Client: The target is a DUF3783 domain-containing protein from Clostridium, and the binder is a nanobody. Both chains are numbered sequentially as shown.
Target sequence: MIGLNRKVLLVYGFNEEEKSILKKLVIENKIPSFKCIDKSMATNSLECILCDVDNSKYYGELPEEKVVLFNSCKDKEVTKAISTIKENISMDVIFAMVTETSVKWSFKELLEHLIEEREWFKNNSK
Starting nanobody: EVQLVESGGGLVQAGGSLRLSCVASGINVELRFLAWYRQPPGNERDWVATIAGGNISYADSVKGRFTVSRDNAKNTLYLQMNSLEPEDTATYYCWDAFYEIWGQGTLVTVSS

Here is the predicted structure of the unmutated complex.
């Protein structure tokens, strides 16, 4: 699947103003371009989302968290994107890498794992 | 608590090999941007290698001699160091970019 080699950010939970800022940051700060994940995509695998394949629609609940997933991005692009997003949009963003393993997960599965991890970190890092 | 714990350091002769481990708890190494750094005695920390998603990068000084890998089942990051030189003597640290956490380090001493 050519989607696995696609340099892109998958973003979830940003409002319209924040998405507008993200578009400016792509142009001005040369961070990788992004594709939005909306709630209806939650049961699709990241692989399907990366390849623009729409297998199923999700109608249930999904947590309201800001998430940025990095696919096929170089290390300097990732670190620049993290700092740029934190400085210009929000410090309260969950970041993760897409991997050969996690690309097979549904977005819902991934999001649940990331939230559990973030909550554990908040409770244990005081 | 979220921790990165390095191990595998020690004394080795020039030309020898060591494998360092970084065991993570509280985070999933597969989903993270992780790196190895080293701090030679009396010097600043230097970047050694990064593993981020499917991308692995190395500093020029270690390229071809060091290999990064991870074992998702053990939630562990490895640094295989071959053809060690006295200049590789340093405390080696594991680092996570997303939570900005450092391990405590493991000392590698390469004797001539």
């Amino acid at each position: 699947m050519i989607g696995l080699n696609r340099k892109v950010l998958l973003v979830y939970g940003f409002n319209e103003e924040e998405k507008s800022i993200l578009k400016k940051l792509v142009i001005e700060n040369k961070i990788p371009s992004f594709k939005c994940i909306d709630k209806s995509m939650a049961t699709n695998s990241l692989e399907c989302i990366l390849c623009d394949v729409d297998n199923s629609k999700y109608y249930g609940e999904l947590p309201e968290e800001k998430v940025v997933l990095f696919n096929s991005c170089k290390d300097k692009e990732v670190t620049k994107a993290i700092s740029t997003i934190k400085e210009n949009i929000s410090m309260d963003v969950i970041f993760a890498m897409v991997t050969e393993t996690s690309v097979k997960w549904s977005f819902k599965e991934l999001l649940e794992h990331l939230i559990e991890e973030r909550e554990w970190f908040k409770n244990n890092s005081k | 608590e979220v921790q990165l714990v390095e191990s595998g350091g020690g004394l080795v002769q020039a030309g020898g090999s060591l494998r360092l481990s970084c065991v993570a708890s509280g985070i999933n190494v597969e989903l993270r941007f992780l790196a190895w750094y080293r701090q030679p005695p009396g010097n600043e920390r230097d970047w050694v290698a990064t593993i981020a998603g499917g991308n692995i990068s190395y500093a020029d000084s270690v390229k071809g001699r060091f290999t990064v890998s991870r074992d998702n089942a053990k939630n562990t990051l490895y640094l295989q160091m071959n053809s060690l030189e006295p200049e590789d003597t340093a405390t080696y640290y594991c680092w996570d970019a997303f939570y900005e956490i450092w391990g405590q380090g493991t000392l590698v001493t390469v004797s001539s």
Nothing here has been measured in a lab: the structures are predicted, and each effect is called from a structure prediction model's own score for the interface. The first mutant is Thr50Arg. What does Thr50 do, and how does the change fare?

Consultant: Thr50, in the binder's CDR2, packs against the target's Asp75. Arginine might be expected to pair with that acid, yet the mutant is predicted to bind more weakly than the starting design. The model finds no settled position for Arg50. Probably the long side chain is hard to place where a small one sat. The starting design remains the best design so far.

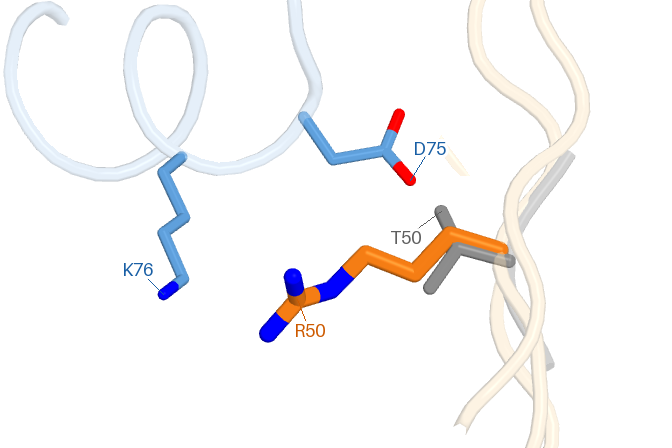
Close-up of Thr50Arg, with the old side chain in gray, the new one in orange and the target's Asp75 and Lys76 in blue. Dashes in these pictures mark polar contacts in a single prediction; the text goes by what most predictions agree on, which may be fewer bonds.

Client: Next, from the same design, comes Ile27Leu + Leu31Val. What do those CDR1 residues touch?

Consultant: Ile27 packs on the target's Glu117. Leu31 pairs backbone to backbone with the target's Met97, while its side chain packs on Leu110. This mutant ranks lower than the best design so far, which stays in place. Neither new residue is placed with confidence. Valine is shorter than leucine and may reach Leu110 less well, but the two changes came together, so the loss can't be assigned to either.

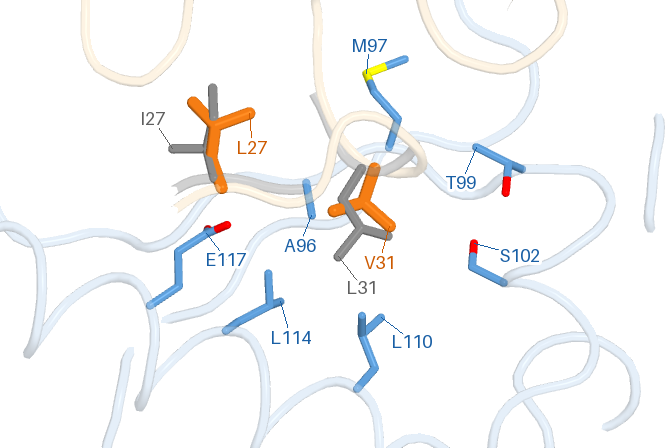
Close-up of Ile27Leu + Leu31Val with target residues including Met97, Leu110 and Glu117.

Client: What about Ala97Leu + Tyr99Phe, in CDR3?

Consultant: Ala97 has no steady contact with the target, and Tyr99 packs on the target's Phe121. With both changes, the nanobody is predicted to bind much more tightly, and this mutant becomes the best design so far. Leu97 now packs on Ile82, while Phe99 keeps its place against Phe121. A likely contributor is the larger greasy side chain meeting a greasy target residue, although the pair doesn't show how much each change gives.

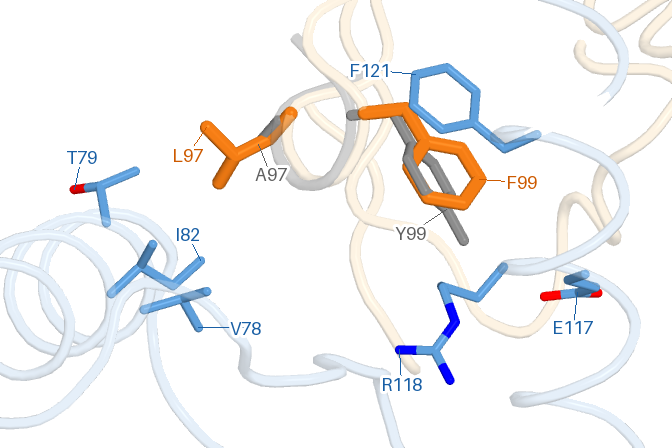
Close-up of Ala97Leu + Tyr99Phe with target residues including Ile82, Glu117 and Phe121.

Client: With Leu97 and Phe99 carried forward, Ile27His is tried alone. What is at stake there?

Consultant: On paper, little: Ile27 now makes only marginal contact with the target's Glu117. Even so, the change is predicted to destabilize the complex severely, and it is not kept. His27 has no reliable position in the model. Losing so slight a contact doesn't explain so large a drop, and the contacts offer no better reason.

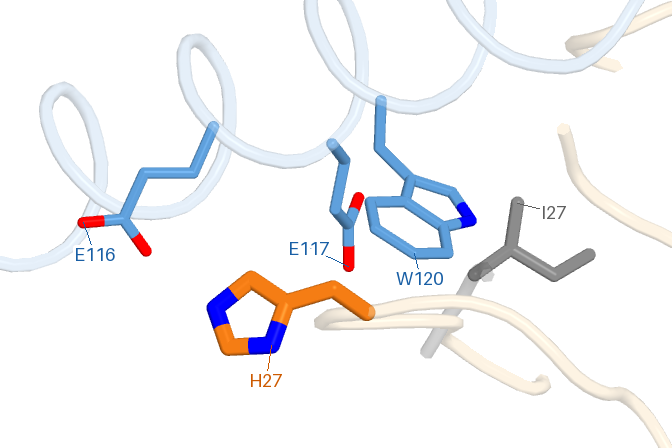
Close-up of Ile27His, laid onto the earlier design's pose, with the target's Glu116, Glu117 and Trp120.

Client: Then Gly26Ala + Asn28Asp. What do the old residues contribute?

Consultant: Gly26 only grazes the target's Glu117 and Trp120. Asn28 does more: its side chain hydrogen-bonds His113, and its backbone hydrogen-bonds Glu117. The double mutant ranks higher and becomes the best design so far. Ala26 packs on Trp120, though the binder's Val2 gives up its own packing there. Asp28 keeps the backbone bond but loses the one to His113, and its negative charge lies close to that of Glu117. The gain may therefore owe more to Ala26, but the changes weren't separated.

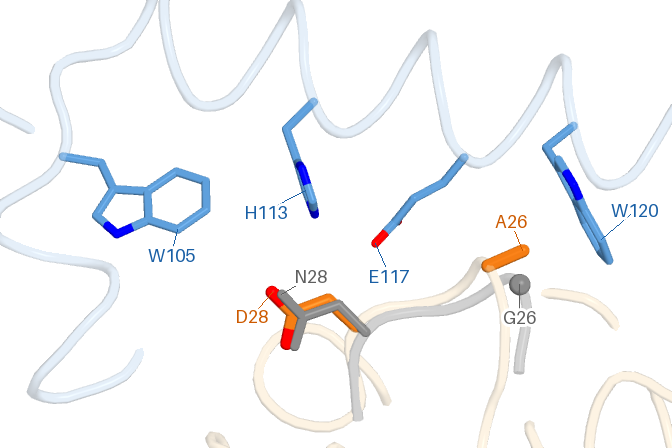
Close-up of Gly26Ala + Asn28Asp with the target's Trp105, His113, Glu117 and Trp120.

Client: Now Ser57Asn + Phe98Leu, starting from the design with Ala26 and Asp28.

Consultant: Ser57, in CDR2, hydrogen-bonds the target's Asp75. Phe98, in CDR3, lies against a broad greasy patch of the target: Phe70, Val78, Ile82, Phe95, Ala96 and Met97. The mutant is predicted to bind far more weakly, so the best design so far doesn't change. Asn57 still bonds Asp75, but Leu98 packs only on Phe95. Leucine, smaller and without an aromatic ring, probably covers too little of the patch, though strictly the two changes were tested as one.

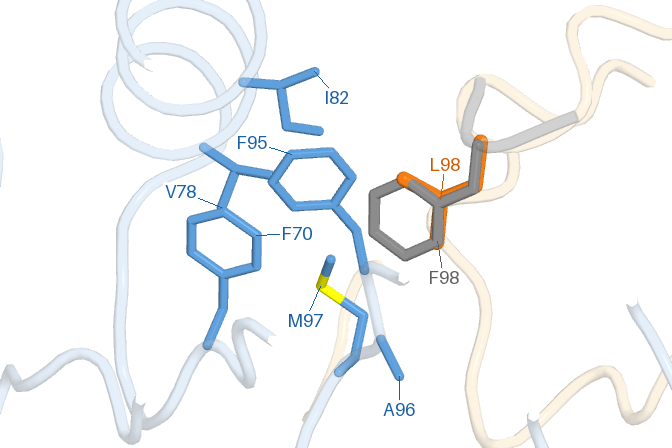
Close-up of Phe98Leu with target residues including Phe70, Ile82, Phe95 and Met97.

Client: Position 28 comes up again, with Asp28Thr on its own. What changes?

Consultant: Asp28 holds Glu117 through its backbone while placing a negative charge near that acid. Replacing it with threonine is predicted to stabilize the complex, and Thr28 joins the best design so far. The backbone bond remains, and the new side chain hydrogen-bonds both His113 and Glu117. Phe98 loses its packing on Val78, evidently a tolerable cost. Removing the like charge beside Glu117 is the likely reason, and here the effect belongs to one change.

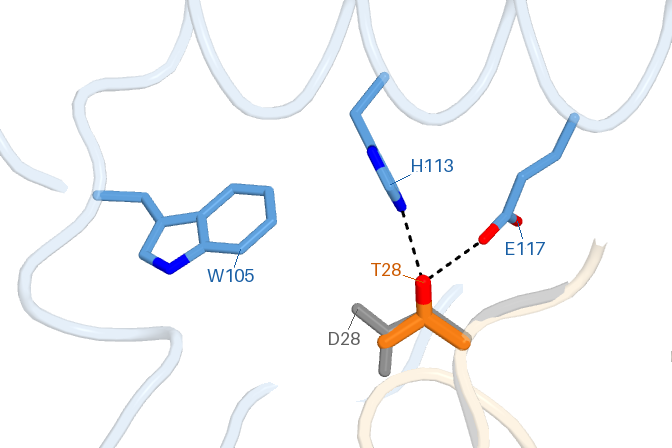
Close-up of Asp28Thr with the target's Trp105, His113 and Glu117.

Client: Leu31Phe is the next mutant. Leu31 still pairs with Met97 and packs on Leu110, correct?

Consultant: Yes, with the pairing made backbone to backbone. The mutant ranks level with the best design so far, so Leu31 stays. Phe31 keeps the pairing and spreads its packing over Ser102, Trp105, Leu110 and His113 on the target. Meanwhile the binder's Glu30 loses its hydrogen bond to the backbone of Ser102, which may cancel what the larger ring adds.

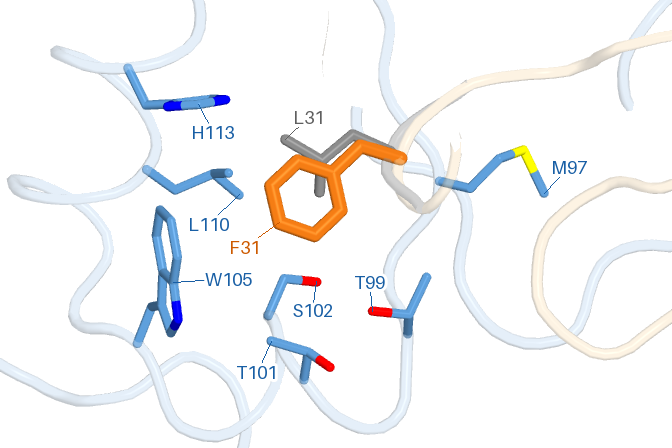
Close-up of Leu31Phe with target residues including Met97, Trp105, Leu110 and His113.

Client: How about Thr28Asn + Arg32Ser?

Consultant: Thr28 bonds His113 and Glu117 as before, and Arg32 forms a salt bridge with Glu117. Despite the loss of that bridge, predicted binding is essentially unchanged, and the best design so far stands. Asn28 keeps the side-chain bond to His113 and the backbone bond to Glu117, while Ser32 just grazes Met97. Glu30 again loses its bond to Ser102, but Leu97 gains packing on the target's Thr79 and Phe98 on Val78. Those greasy gains may offset the lost polar contacts.

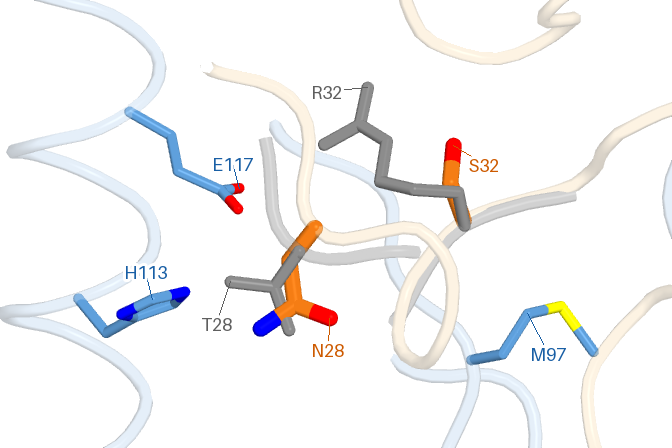
Close-up of Thr28Asn + Arg32Ser with the target's Met97, His113 and Glu117.

Client: Gly53Leu, in CDR2, is a single change. What does the glycine touch?

Consultant: Gly53 only brushes the target's Met97, Val98 and Thr99. Putting leucine there is predicted to destabilize the complex greatly, and the change is dropped. Leu53 has no dependable placement. Glycine has no side chain, so the likeliest problem is bulk at a spot where the two chains already run close.

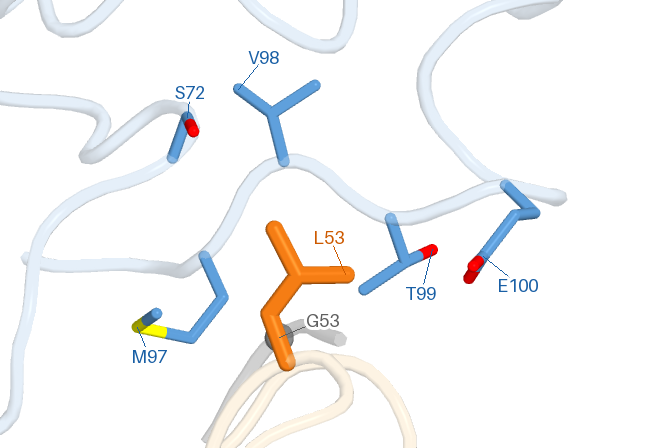
Close-up of Gly53Leu with target residues including Met97, Val98 and Thr99.

Client: And Thr50Ser + Phe98Ser?

Consultant: Thr50 packs on Asp75, and Phe98 covers Phe70, Ile82, Phe95, Ala96 and Met97 in the best design so far. That design keeps its place, because the double mutant ranks far lower. The model places neither serine with confidence. A small polar side chain at position 98 probably can't replace an aromatic ring on a greasy patch, though the share due to Thr50Ser is unknown.

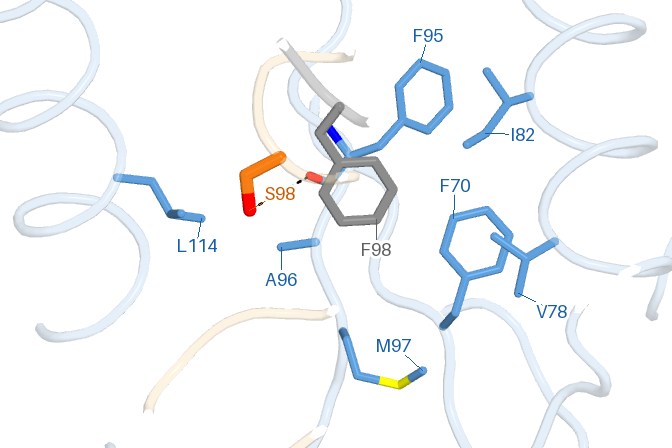
Close-up of Phe98Ser with target residues including Phe70, Ile82, Phe95 and Met97.

Client: Another CDR1 aromatic is changed next: Phe33Leu.

Consultant: Phe33 packs on the target's Asp75, Val78, Thr79 and Met97. The change makes no real difference to the predicted binding, so Phe33 is retained. Leu33 touches only Asp75 and Val78, but the binder's Ala52 picks up packing on Asp75 and Phe98 on Val78. Those neighbors may make up for the smaller side chain.

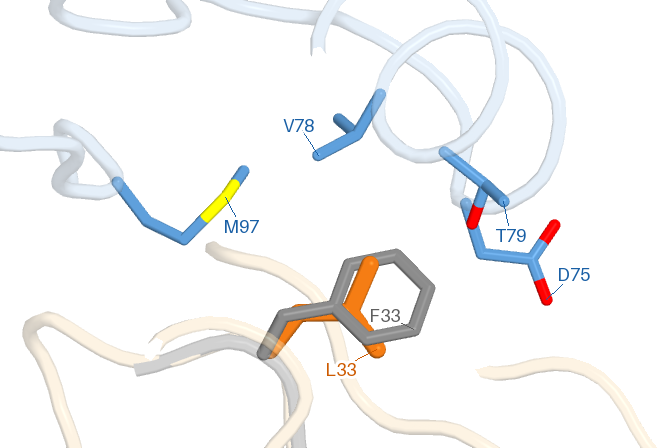
Close-up of Phe33Leu with the target's Asp75, Val78, Thr79 and Met97.

Client: Thr28Val keeps nearly the same size at position 28. How does it do?

Consultant: Thr28 makes side-chain hydrogen bonds to His113 and Glu117 and a backbone bond to Glu117. The valine mutant is predicted to bind much more weakly, leaving the best design so far as it was. No trustworthy position emerges for Val28. Since the two side chains are close in size, the likely culprit is polarity: valine's side chain can't hydrogen-bond.

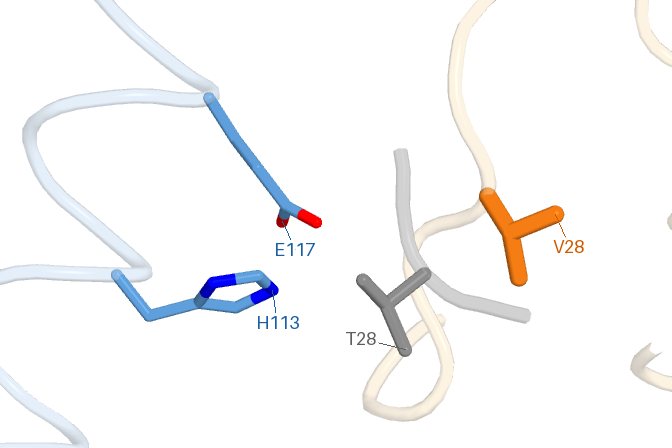
Close-up of Thr28Val with the target's His113 and Glu117.

Client: Phe98Trp puts a larger aromatic on the greasy patch. What follows?

Consultant: Phe98 packs on Phe70, Ile82, Phe95, Ala96 and Met97. With tryptophan the mutant ranks lower, and Phe98 stays. Trp98 touches all five, adds Val78, and its side chain hydrogen-bonds the backbone of Phe95. Its own contacts thus look richer and don't explain the loss. One clue is that Leu97 no longer packs on Ile82, so the larger ring may be crowding its neighbor.

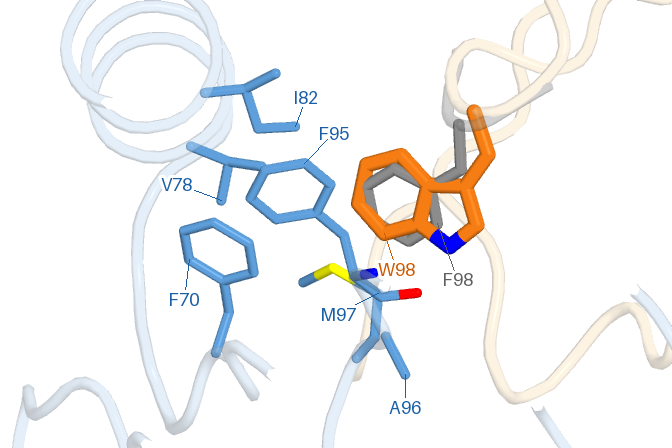
Close-up of Phe98Trp with target residues including Phe70, Val78, Ile82 and Phe95.

Client: Arg32His + Ser57Asn is next. What do the old residues hold?

Consultant: Each holds an acid on the target: Arg32 makes a salt bridge with Glu117, and Ser57 hydrogen-bonds Asp75. Together the changes are predicted to stabilize the complex, and His32 and Asn57 enter the best design so far. His32 hydrogen-bonds Glu117 and Asn57 hydrogen-bonds Asp75, so both acids are still engaged. The contacts show no clear source for the gain, nor which change supplies it.

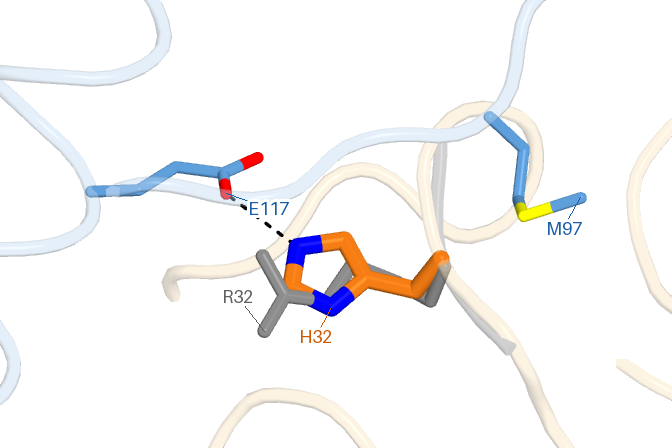
Close-up of Arg32His with the target's Met97 and Glu117.

Client: Ala26Ile + Phe98Leu is built on that design. What happens?

Consultant: Ala26 packs on Trp120, and Phe98 sits on its usual patch. The combination is predicted to bind far more weakly and is set aside. Neither Ile26 nor Leu98 has a confident position. Leucine may again be too small a replacement for the phenylalanine ring, but the added bulk at position 26 could matter too.

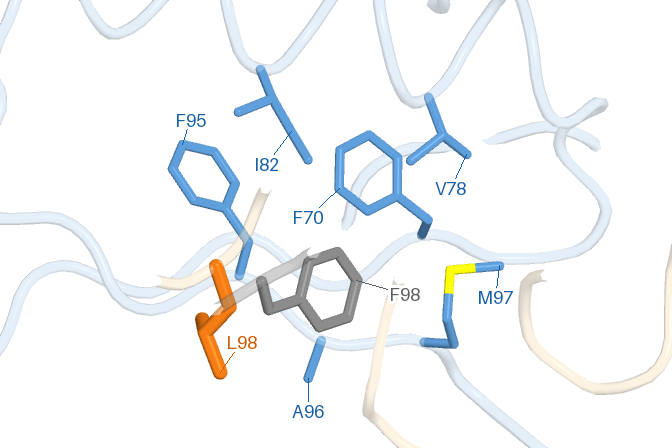
Close-up of Phe98Leu with target residues including Phe70, Ile82, Phe95 and Met97.

Client: Leu31Phe returns, now paired with Asn55Ser.

Consultant: Leu31 has its backbone pairing with Met97 and its packing on Leu110, while the side chain of Asn55 hydrogen-bonds the backbone of the target's Cys73. The mutant comes out even with the best design so far, which is kept. Phe31 retains the pairing and packs on Thr101, Ser102, Trp105, Leu110 and His113. Ser55 merely skims Asp75, and Glu30 loses its packing on Thr101 and its bond to Ser102. Wider aromatic packing may be paying for the lost polar contacts.

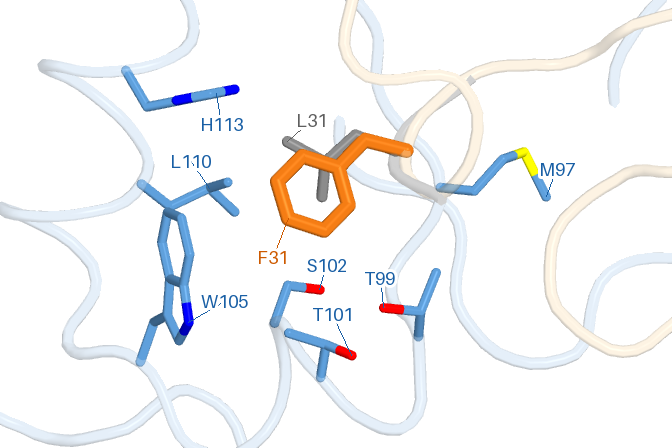
Close-up of Leu31Phe with target residues including Met97, Trp105, Leu110 and His113.

Client: And Ala26Val + Leu31His?

Consultant: Ala26 packs on Trp120, and Leu31 makes the same contacts as before. This mutant is predicted to bind more weakly, so neither change is adopted. Val26 packs on Trp120 and Phe121. His31 keeps the backbone pairing, packs on Trp105 and Leu110, and hydrogen-bonds His113. The one visible loss is Phe33's packing on Met97, which hardly settles the matter.

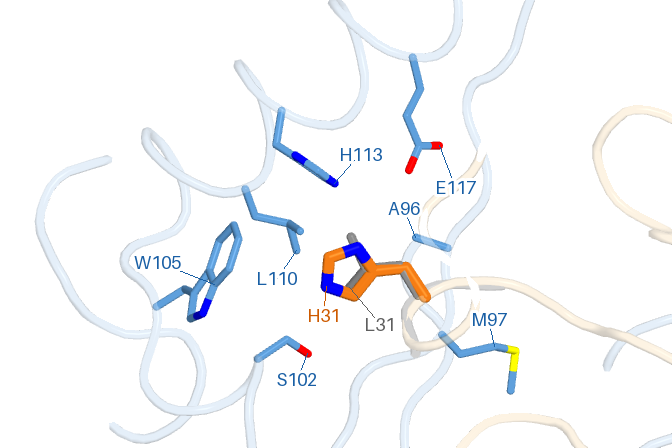
Close-up of Leu31His with target residues including Met97, Trp105, Leu110 and His113.

Client: Which design stands at the end?

Consultant: The one carrying Gly26Ala, Asn28Thr, Arg32His, Ser57Asn, Ala97Leu and Tyr99Phe. It ranks far higher than the starting design, and its interface is predicted with confidence.
Final nanobody: EVQLVESGGGLVQAGGSLRLSCVASAITVELHFLAWYRQPPGNERDWVATIAGGNINYADSVKGRFTVSRDNAKNTLYLQMNSLEPEDTATYYCWDLFFEIWGQGTLVTVSS

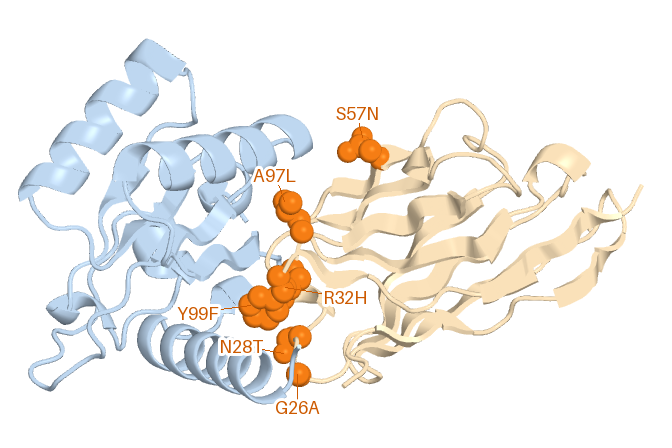
The whole final complex, target in pale blue and binder in pale orange, with the side chains that differ from the start as orange spheres.

Client: So what does this target want from a binder?

Consultant: Above all, the predictions favor a phenylalanine at position 98, on the greasy patch formed by Phe70, Ile82, Phe95, Ala96 and Met97. Tryptophan alone ranks lower, and leucine and serine fall far behind in every pair that includes them. Beside it, Leu97 on Ile82 and Phe99 on Phe121 are favored as a pair.

Position 28 calls for a side chain that is polar but uncharged, near His113 and Glu117. Threonine outranks aspartate, and valine does badly. Asparagine holds level, though only alongside Arg32Ser. At position 32, histidine's bond to Glu117 belongs to a favored pair, but the serine result hints that this contact is not essential.

Small residues suit the tight spots. Gly53 should stay, Thr50 is preferred to arginine, and Ala26 is a sensible choice, since isoleucine and valine there appear only in losing pairs. Ile27 is also best left alone, for reasons the contacts don't reveal.

Other positions have more latitude. Leucine and phenylalanine are about equal at both 31 and 33, but valine and histidine at 31 occur only in losing pairs. At position 57, serine and asparagine both bond Asp75. Glu100 forms a salt bridge with the target's Lys86 and was never varied, so keeping it is simply the cautious choice.

What the predictions warn against is negative charge beside Glu117, bulk at position 53, and anything but phenylalanine at position 98.